The target was a DUF4286 family protein from Flavobacteriales. Its binding site spanned several β-strands, together with adjoining loops and helical residues, and the binder was a nanobody. All structures and outcomes described here were computed, and the judgements of binding rest on predicted interface quality, without experimental support.

Target sequence: MILYNVTINIDDEVHDEWLSWMKEVHIPDVMNTGYFVENKICKILAESEGGVSYSIQYLCKSMDELENYQKEHAPRLQKEHTDKYAGRFAAFRTLLEVVHKQDK

Starting nanobody: QVQLQESGGGLVQPGGSLRLSCAASGFTSSRFQDYWVRQAPEKGLEWVSTIEDGFGYIYYKDSVKGRFTVSRDNAKNTLYLQMNSLKPEDAAQYYCARFDFGSTVRRYRGQGTQVTVSS

A model of the two together, with the target as the first chain:
């Protein structure tokens, strides 16, 4: 399992609108591609010099599936976000391999 | 101490080209996003282009797409903006900026370099 993590900082002035749009429109559009089995969006509690930071996590079955997502959908979906919020956000992306999960 | 320092601005004719450079020094985090903004007289700051670290995703303002190219040389710690087919509306003070995702999220901007486009 591959965890596709997007760390994002969003400007205070658009934060509430952005968060609603993320939950109601953008994250569903990403999930509707069929390449991700789970999403979680978490507020990052660390101090920041402005804006609000989030970890947006998409769980994928394999690197092959993620690569297909990146070829087939990522440009369109990144454009969807950038068209609305360019200049008002910053993002950093990390790929993680799930090596253990334990529920209780 | 951290620093971003731009260079490569100047005067060009419409249709001309310039390559801006931004040298980064003193940064210890490997988790960042670099971008270019510009400010024309009597205007606010306008976003121009972004390059993300990691996957290398690149975004452009629609009005510069196809004419401007952002890149980074990690060995030199230097961000570049290649500007081709320059128009009078591109004349501005150009700033490089960095969004640093260290232990405290911080924003940095250099002092800028002037681009003048005259007919």
């Amino acid at each position: 399992m591959i965890l596709y993590n997007v760390t994002i900082n969003i400007d205070d002035e658009v934060h509430d609108e952005w968060l609603s749009w993320m939950k109601e429109v953008h994250i569903p559009d990403v999930m509707n591609t069929g390449y991700f089995v789970e999403n979680k969006i978490c507020k990052i509690l660390a101090e920041s010099e402005g804006g609000v930071s989030y970890s947006i996590q998409y769980l994928c079955k394999s690197m092959d599936e993620l690569e297909n997502y990146q070829k087939e959908h990522a440009p369109r979906l990144q454009k969807e976000h950038t068209d609305k919020y360019a200049g008002r956000f910053a993002a950093f992306r990390t790929l993680l391999e799930v090596v253990h999960k334990q529920d209780k | 101490q951290v620093q971003l320092q731009e260079s490569g601005g100047g005067l060009v004719q419409p249709g001309g080209s310039l390559r801006l450079s931004c040298a980064a020094s003193g940064f210890t985090s490997s988790r960042f996003q670099d971008y270019w903004v510009r400010q024309a007289p009597e205007k606010g700051l306008e976003w121009v282009s972004t390059i993300e670290d990691g996957f290398g995703y690149i975004y452009y303002k629609d009005s510069v797409k196809g004419r401007f190219t952002v890149s980074r040389d990690n060995a030199k710690n230097t961000l570049y903006l290649q500007m081709n087919s320059l128009k009078p509306e591109d004349a501005a003070q150009y700033y490089c900026a960095r969004f640093d995702f260290g232990s405290t999220v911080r924003r940095y901007r250099g002092q800028g370099t002037q681009v003048t486009v005259s007919s």

Residues were numbered sequentially along each chain, not by an antibody scheme. In the starting model, CDR1 residues R31 and Q33 lay against the target strand bearing A90, A91 and F92, as did F99 and F101 of CDR3. In CDR2, E52, F55, Y57 and Y59 surrounded target R93. Further along CDR3, residues 104–107 followed the target's acidic E47–E49 loop. Each variant was made from the current lead, initially this design, and compared with it.

The variant F55→H/Y59→D/R107→F was strongly disfavored by the calculation. It could not be placed reliably on the target, so only the old contacts offered clues. F55 had packed against target Y4, R93 and L95, Y59 had hydrogen-bonded to target R93, and R107 had engaged target N9 and D11 through polar bonds that a phenyl ring cannot make.

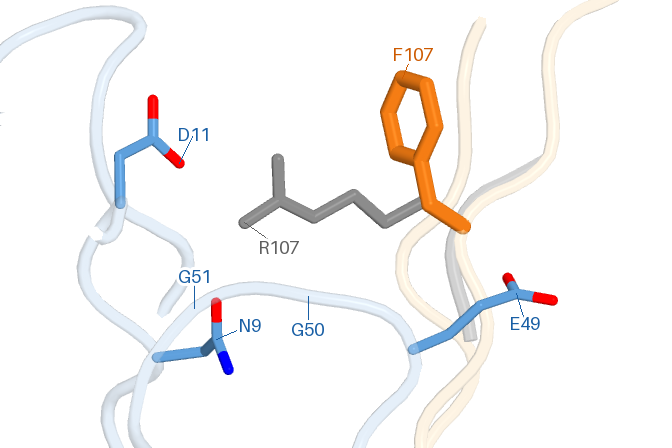
R107→F laid onto the lead's pose near target N9, D11 and E49, with the old side chain gray, the new one orange and target residues blue. Here and below, any dashes link polar atoms that lie close in one sampled model; only those that persist from model to model count as bonds in the text.

With E52→K/F55→Y/F101→M, the modelled interface deteriorated sharply, leaving no dependable binding orientation. E52 had formed a salt bridge with target R93, which lysine would probably repel. Methionine also removed the ring that had covered target T7 and A90–F92, and tyrosine added a hydroxyl at position 55, so charge reversal was only one possible cause.

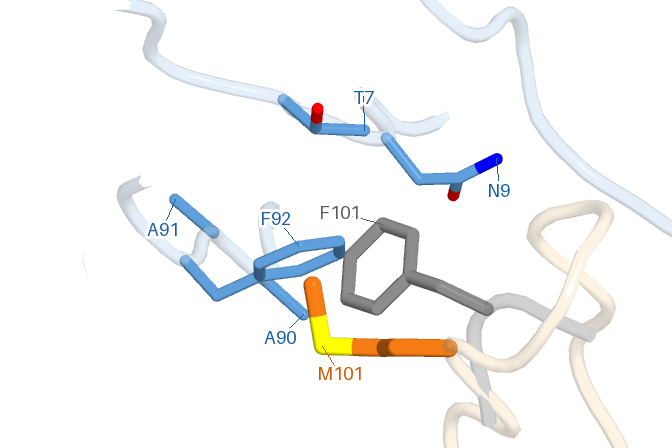
F101→M beside target T7, N9 and A90–F92.

T104→G/R107→E was disfavored. Glycine only grazed target E47, against which threonine had packed. Glutamate kept none of the arginine's bonds to target N9, D11 and E49, plausibly because a negative charge suited this acidic patch poorly. Binder V105 also lost its backbone hydrogen bonds to target E47 and E49, although binder Y57 gained a hydrogen bond to target Q70.

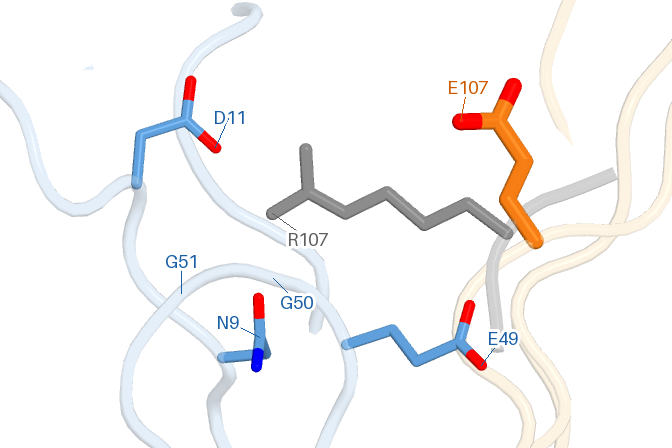
R107→E near target N9, D11 and E49–G51.

Q33→T/S103→N/T104→I left the predicted quality essentially unchanged and was not retained. Threonine preserved the hydrogen bond from position 33 to the backbone of target A91 while giving up packing on A90. Position 103 remained peripheral, and I104 rested on target E47 as threonine had. Elsewhere, binder Y59 ceased to pack against target T82.

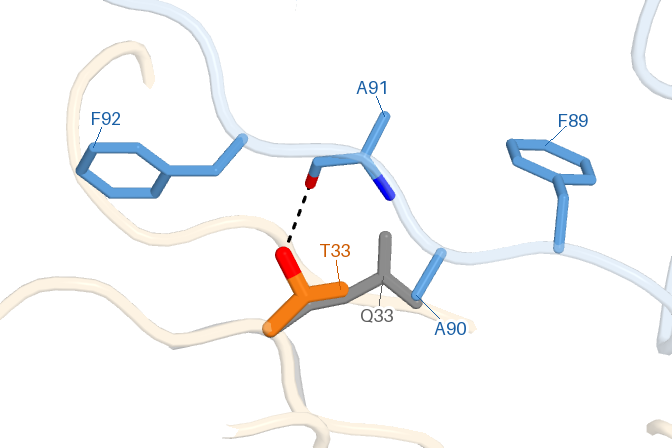
Q33→T alongside target F89–F92.

The calculation heavily disfavored E52→I/Y59→L/F101→Y and produced no trustworthy complex. In the lead, E52 had supplied a salt bridge to target R93 and Y59 a hydrogen bond. Aliphatic replacements could offer neither and may have left the arginine short of polar partners, though an effect of the new hydroxyl at position 101 could not be excluded.

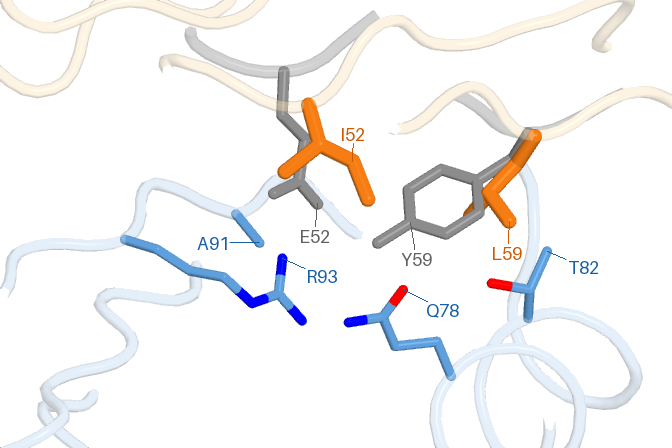
Y59→L and E52→I laid onto the lead's pose, with target Q78, T82, A91 and R93.

The modelled interface deteriorated with Y57→F/R106→Y. F57 still packed against target Q78 and R93, whereas Y106 stayed on target E49 without the former salt bridge. Neighbouring V105 lost its backbone bonds to that target loop and its packing on target S48, suggesting that the cost arose mainly in CDR3.

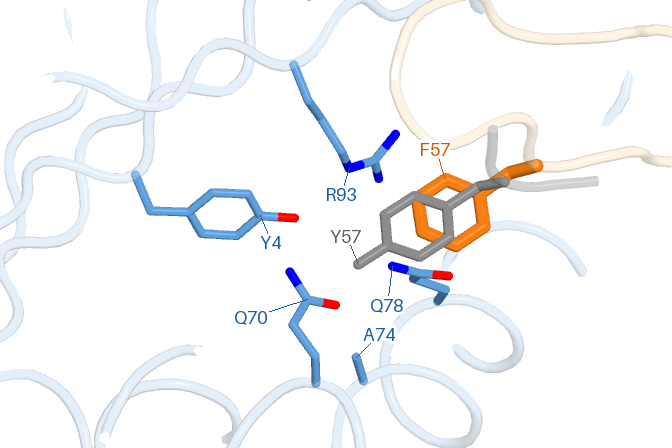
Y57→F among target Y4, Q70, Q78 and R93.

F99→K/F101→I was disfavored by the calculation. K99 gained hydrogen bonds to target N9 and a salt bridge to target D11, but I101 no longer reached target T7. Binder Q33 and V105 also lost hydrogen bonds to the backbone of target A91 and E47, respectively. The added polar contacts apparently did not make up for a poorer fit along the strands.

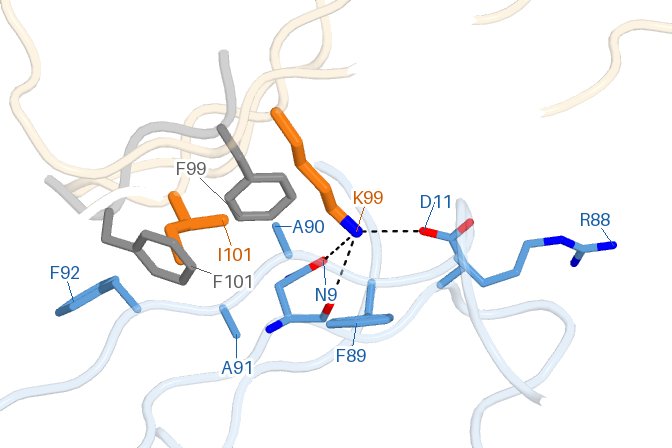
F101→I and F99→K facing target N9, D11 and A90–F92.

For F99→L/R106→Y, the prediction was poorer than for the current lead. Leucine maintained the packing on target N9 and A90, while tyrosine touched target E49 but could not pair with its charge. Both variants containing Y106 had thus lost ground, which cast suspicion on that substitution without isolating it.

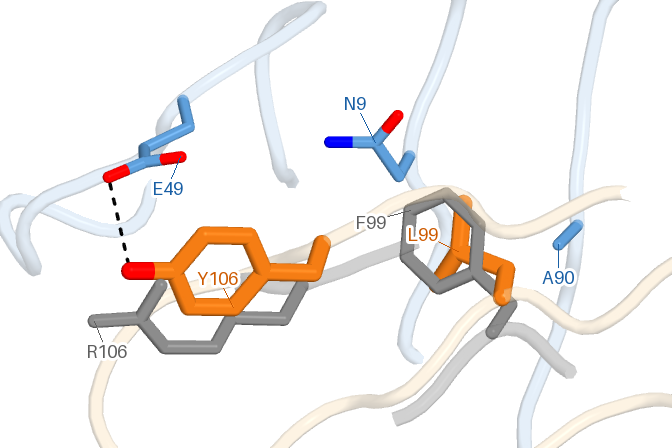
F99→L and R106→Y with target N9, E49 and A90.

Q33→T/D53→G was favored by the calculation and became the current lead. T33 kept the hydrogen bond to the backbone of target A91, and G53 largely relinquished the aspartate's contact with target F92. New packing appeared between binder Y59 and target F89, and between binder F101 and target I8. Removing a carboxylate from beside a hydrophobic ring may have let the binder settle better, although neither substitution was tested alone.

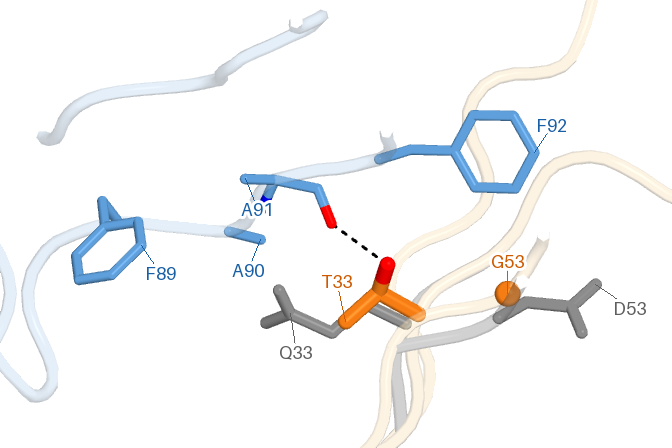
Q33→T and D53→G beside target F89–F92.

On this background, T104→R/V105→I was neutral, and the lead stood. R104 replaced packing against target E47 with a salt bridge, perhaps too solvent-exposed to add much. I105 reproduced the valine's contact with target S48 and its hydrogen bonds to target E47 and E49, which involved only main-chain atoms.

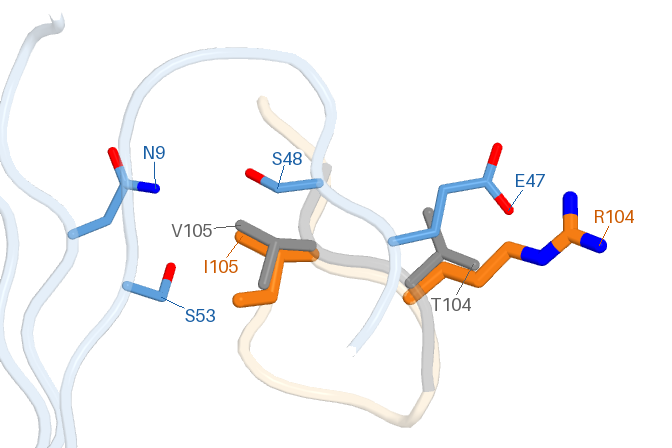
V105→I and T104→R near target N9, E47, S48 and S53.

R31→M/G54→E caused the modelled interface to deteriorate. Methionine packed on target F92 as arginine had, and E54 made only glancing contact there. Binder F55 lost target Y4 and gained target T94. These modest changes did not clearly explain the result, though replacing glycine may have strained the CDR2 loop.

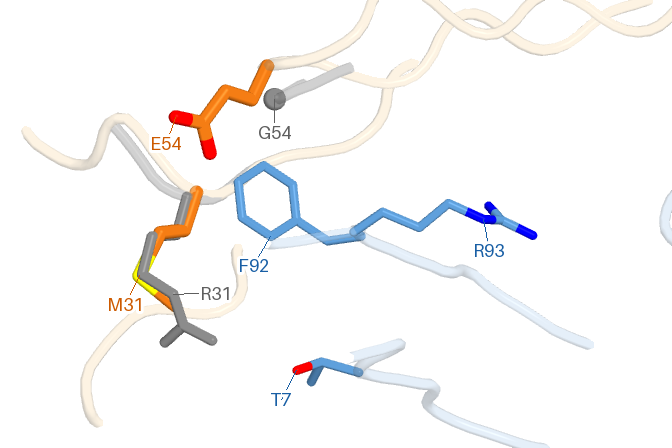
R31→M and G54→E near target T7, F92 and R93.

The calculation neither favored nor disfavored E52→D/F55→I/Y59→S, which was set aside. Aspartate preserved the salt bridge to target R93 but not the packing on A91. I55 gave up target Y4 while gaining a backbone hydrogen bond with target R93, and S59 lost the tyrosine's contact with target F89. Gains may have offset losses, and an aromatic residue at position 59 appeared dispensable in this setting.

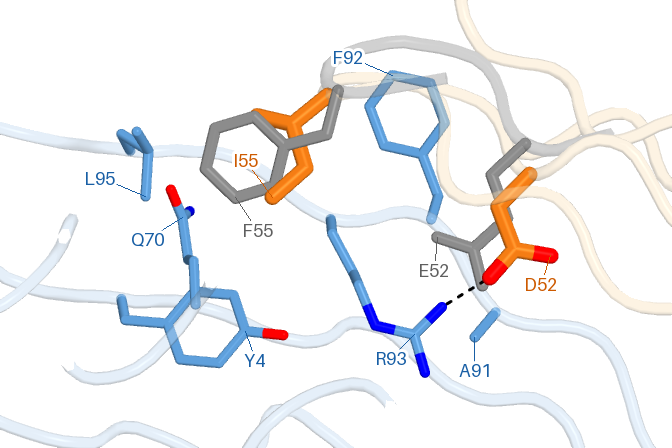
F55→I and E52→D with target Y4, A91, R93 and L95.

The single substitution R106→N made no appreciable difference and was not kept. Asparagine lay against target E49 without a salt bridge. Binder V105 lost its bond to target E47 and its packing on S48, while binder R107 gained contact with target G50. Loss of the salt bridge alone therefore seemed insufficient to explain the earlier Y106 variants.

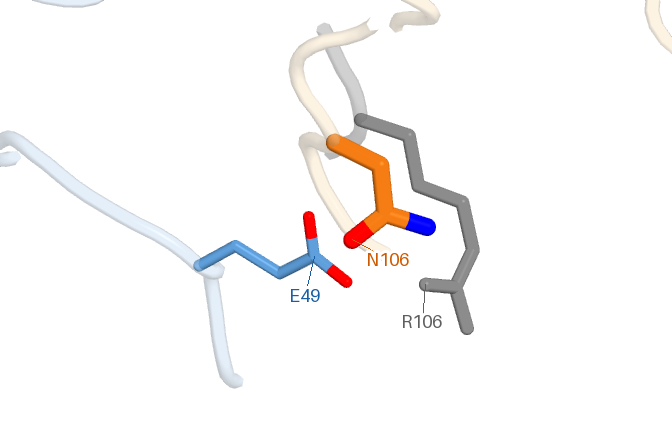
R106→N next to target E49.

T33→I/E52→F/S103→K was disfavored by a wide margin, and no reliable placement emerged. Isoleucine lacked the hydroxyl available to T33 for bonding to the backbone of target A91, and phenylalanine put a bulky, uncharged ring where E52 had paired with target R93. Those changes seemed likelier causes than the one at position 103, which had scarcely contacted the target.

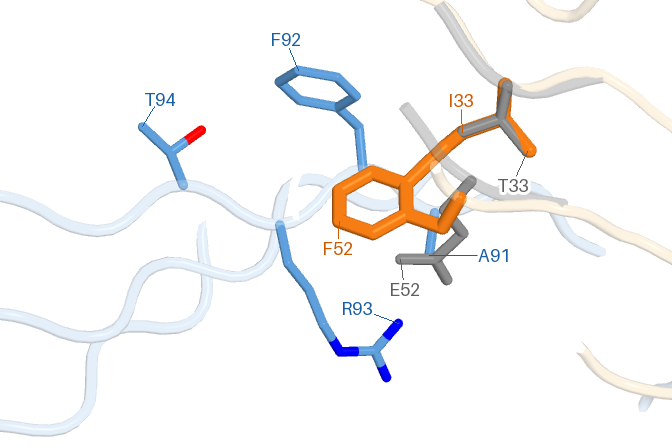
E52→F and T33→I laid onto the lead's pose beside target A91–T94.

With F55→G/S103→P/T104→R, the modelled interface deteriorated. Glycine abandoned the packing on target Y4, R93 and L95, P103 remained marginal, and binder R106 stopped packing on target E49. R104 formed a salt bridge with target E47, and binder E52 and Y59 gained hydrogen bonds to target R93. Uncovering the hydrophobic patch plausibly outweighed these gains, although proline might also have constrained CDR3.

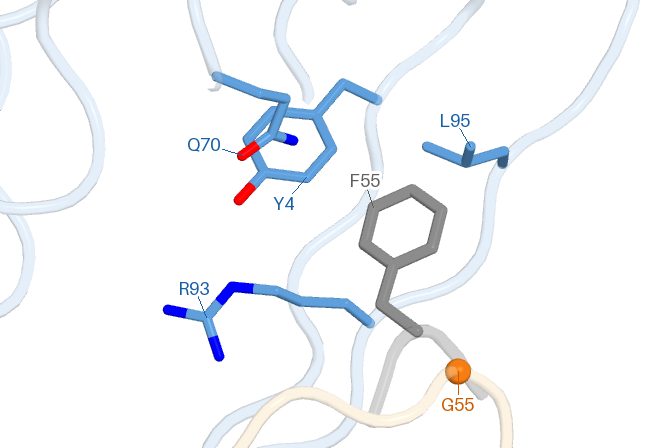
F55→G opposite target Y4, Q70, R93 and L95.

F55→L improved the modelled interface and was carried forward alongside T33 and G53. Leucine retained contact with target Y4, R93 and L95, added target T94, and formed a main-chain hydrogen bond with target R93. Binder E52 also bonded to that arginine's backbone. Here the gain belonged to a single substitution, probably because the smaller side chain still covered the patch while letting CDR2 approach the strand.

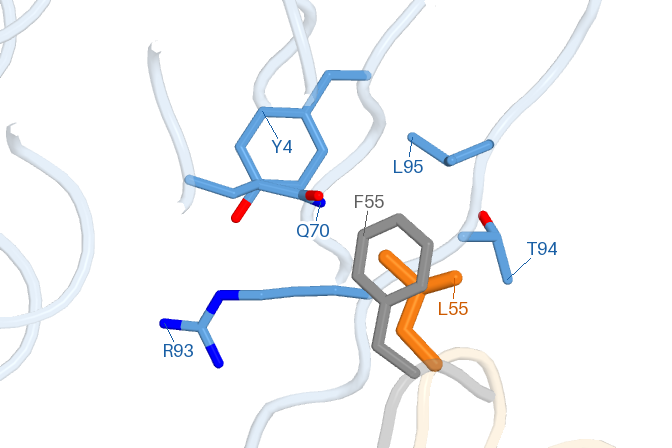
F55→L among target Y4, Q70 and R93–L95.

Y57→T came out level with the current lead and was not adopted. Threonine remained against target R93 but lost the tyrosine's hydrogen bond to target Q70 and its packing on Q78. These helical contacts therefore appeared to contribute little to the predicted binding.

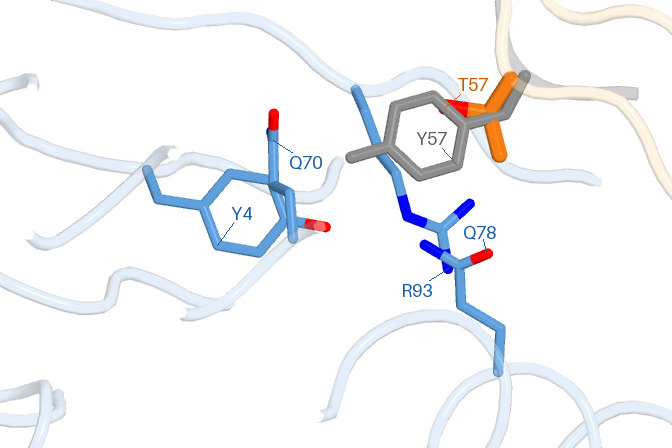
Y57→T with target Y4, Q70, Q78 and R93.

The calculation was indifferent to G53→S/L55→F/F99→V, so the lead was unchanged. S53 only brushed target F92, and V99 kept target A90 but lost N9. With phenylalanine back at position 55, contact with target T94 and the hydrogen bonds to the backbone of target R93 disappeared. New packing of binder T33 on target A90 and binder V105 on target N9 may have compensated.

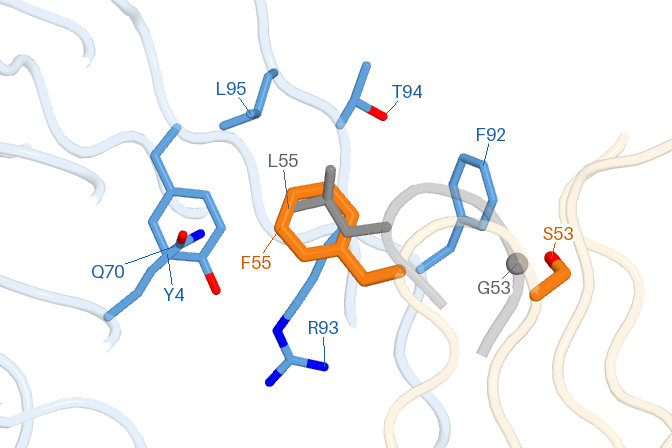
L55→F and G53→S near target Y4 and F92–L95.

F99→H/V105→I/R107→K was favored and became the current lead. H99 maintained packing on target N9 and A90, and I105 preserved the backbone pairing with the acidic loop. K107 kept the hydrogen bond to target N9 and lost the salt bridge to D11, but gained a backbone hydrogen bond to target E49, along with packing on target G50 and a hydrogen bond to its backbone. Closer engagement of this loop was a plausible explanation, though the substitutions' separate contributions remained unresolved.

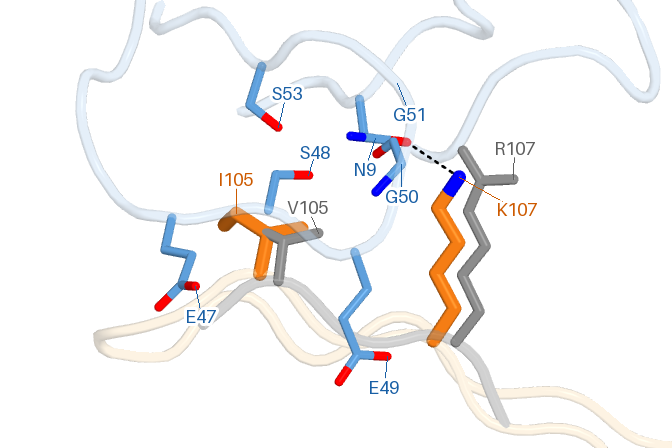
V105→I and R107→K beside target N9, E47–G51 and S53.

The best design overall thus carried Q33→T/D53→G/F55→L/F99→H/V105→I/R107→K. Its interface was confidently predicted, and the calculation strongly favored it over the starting nanobody.

Final nanobody: QVQLQESGGGLVQPGGSLRLSCAASGFTSSRFTDYWVRQAPEKGLEWVSTIEGGLGYIYYKDSVKGRFTVSRDNAKNTLYLQMNSLKPEDAAQYYCARHDFGSTIRKYRGQGTQVTVSS

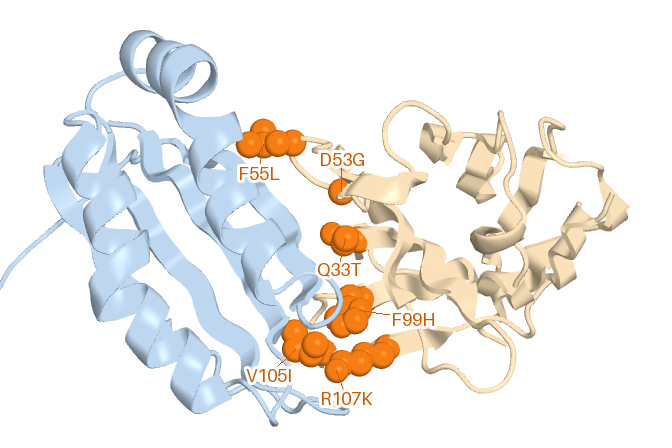
The whole final complex, with the target pale blue, the binder pale orange and side chains differing from the start shown as orange spheres.

Taken together, the predictions favored a binder that followed the target's A90–L95 stretch closely and hydrogen-bonded to its backbone. They pointed to an acidic residue at binder position 52, facing target R93: glutamate and aspartate were both accommodated, whereas every variant lacking the acid fared far worse, always with other substitutions present. Position 55 suited a medium-sized hydrophobic side chain, with leucine preferred to phenylalanine. A hydrogen-bonding threonine at 33 was favored together with glycine at 53. Phenylalanine remained the best-supported choice at 101, over target T7 and A90–F92, although it was never replaced alone, while histidine or phenylalanine served at 99.

At the target's acidic loop, the predictions favored backbone pairing through valine or isoleucine at binder position 105, and a basic residue at 107 able to reach target N9. Binder positions 57, 59, 103, 104 and 106 each tolerated some change, and extra salt bridges brought no dependable predicted benefit. The changes to avoid, judged from the combinations in which they occurred, were a basic or hydrophobic residue at 52, removal of the side chain at 55, tyrosine at 106, and an acidic or aromatic residue at 107.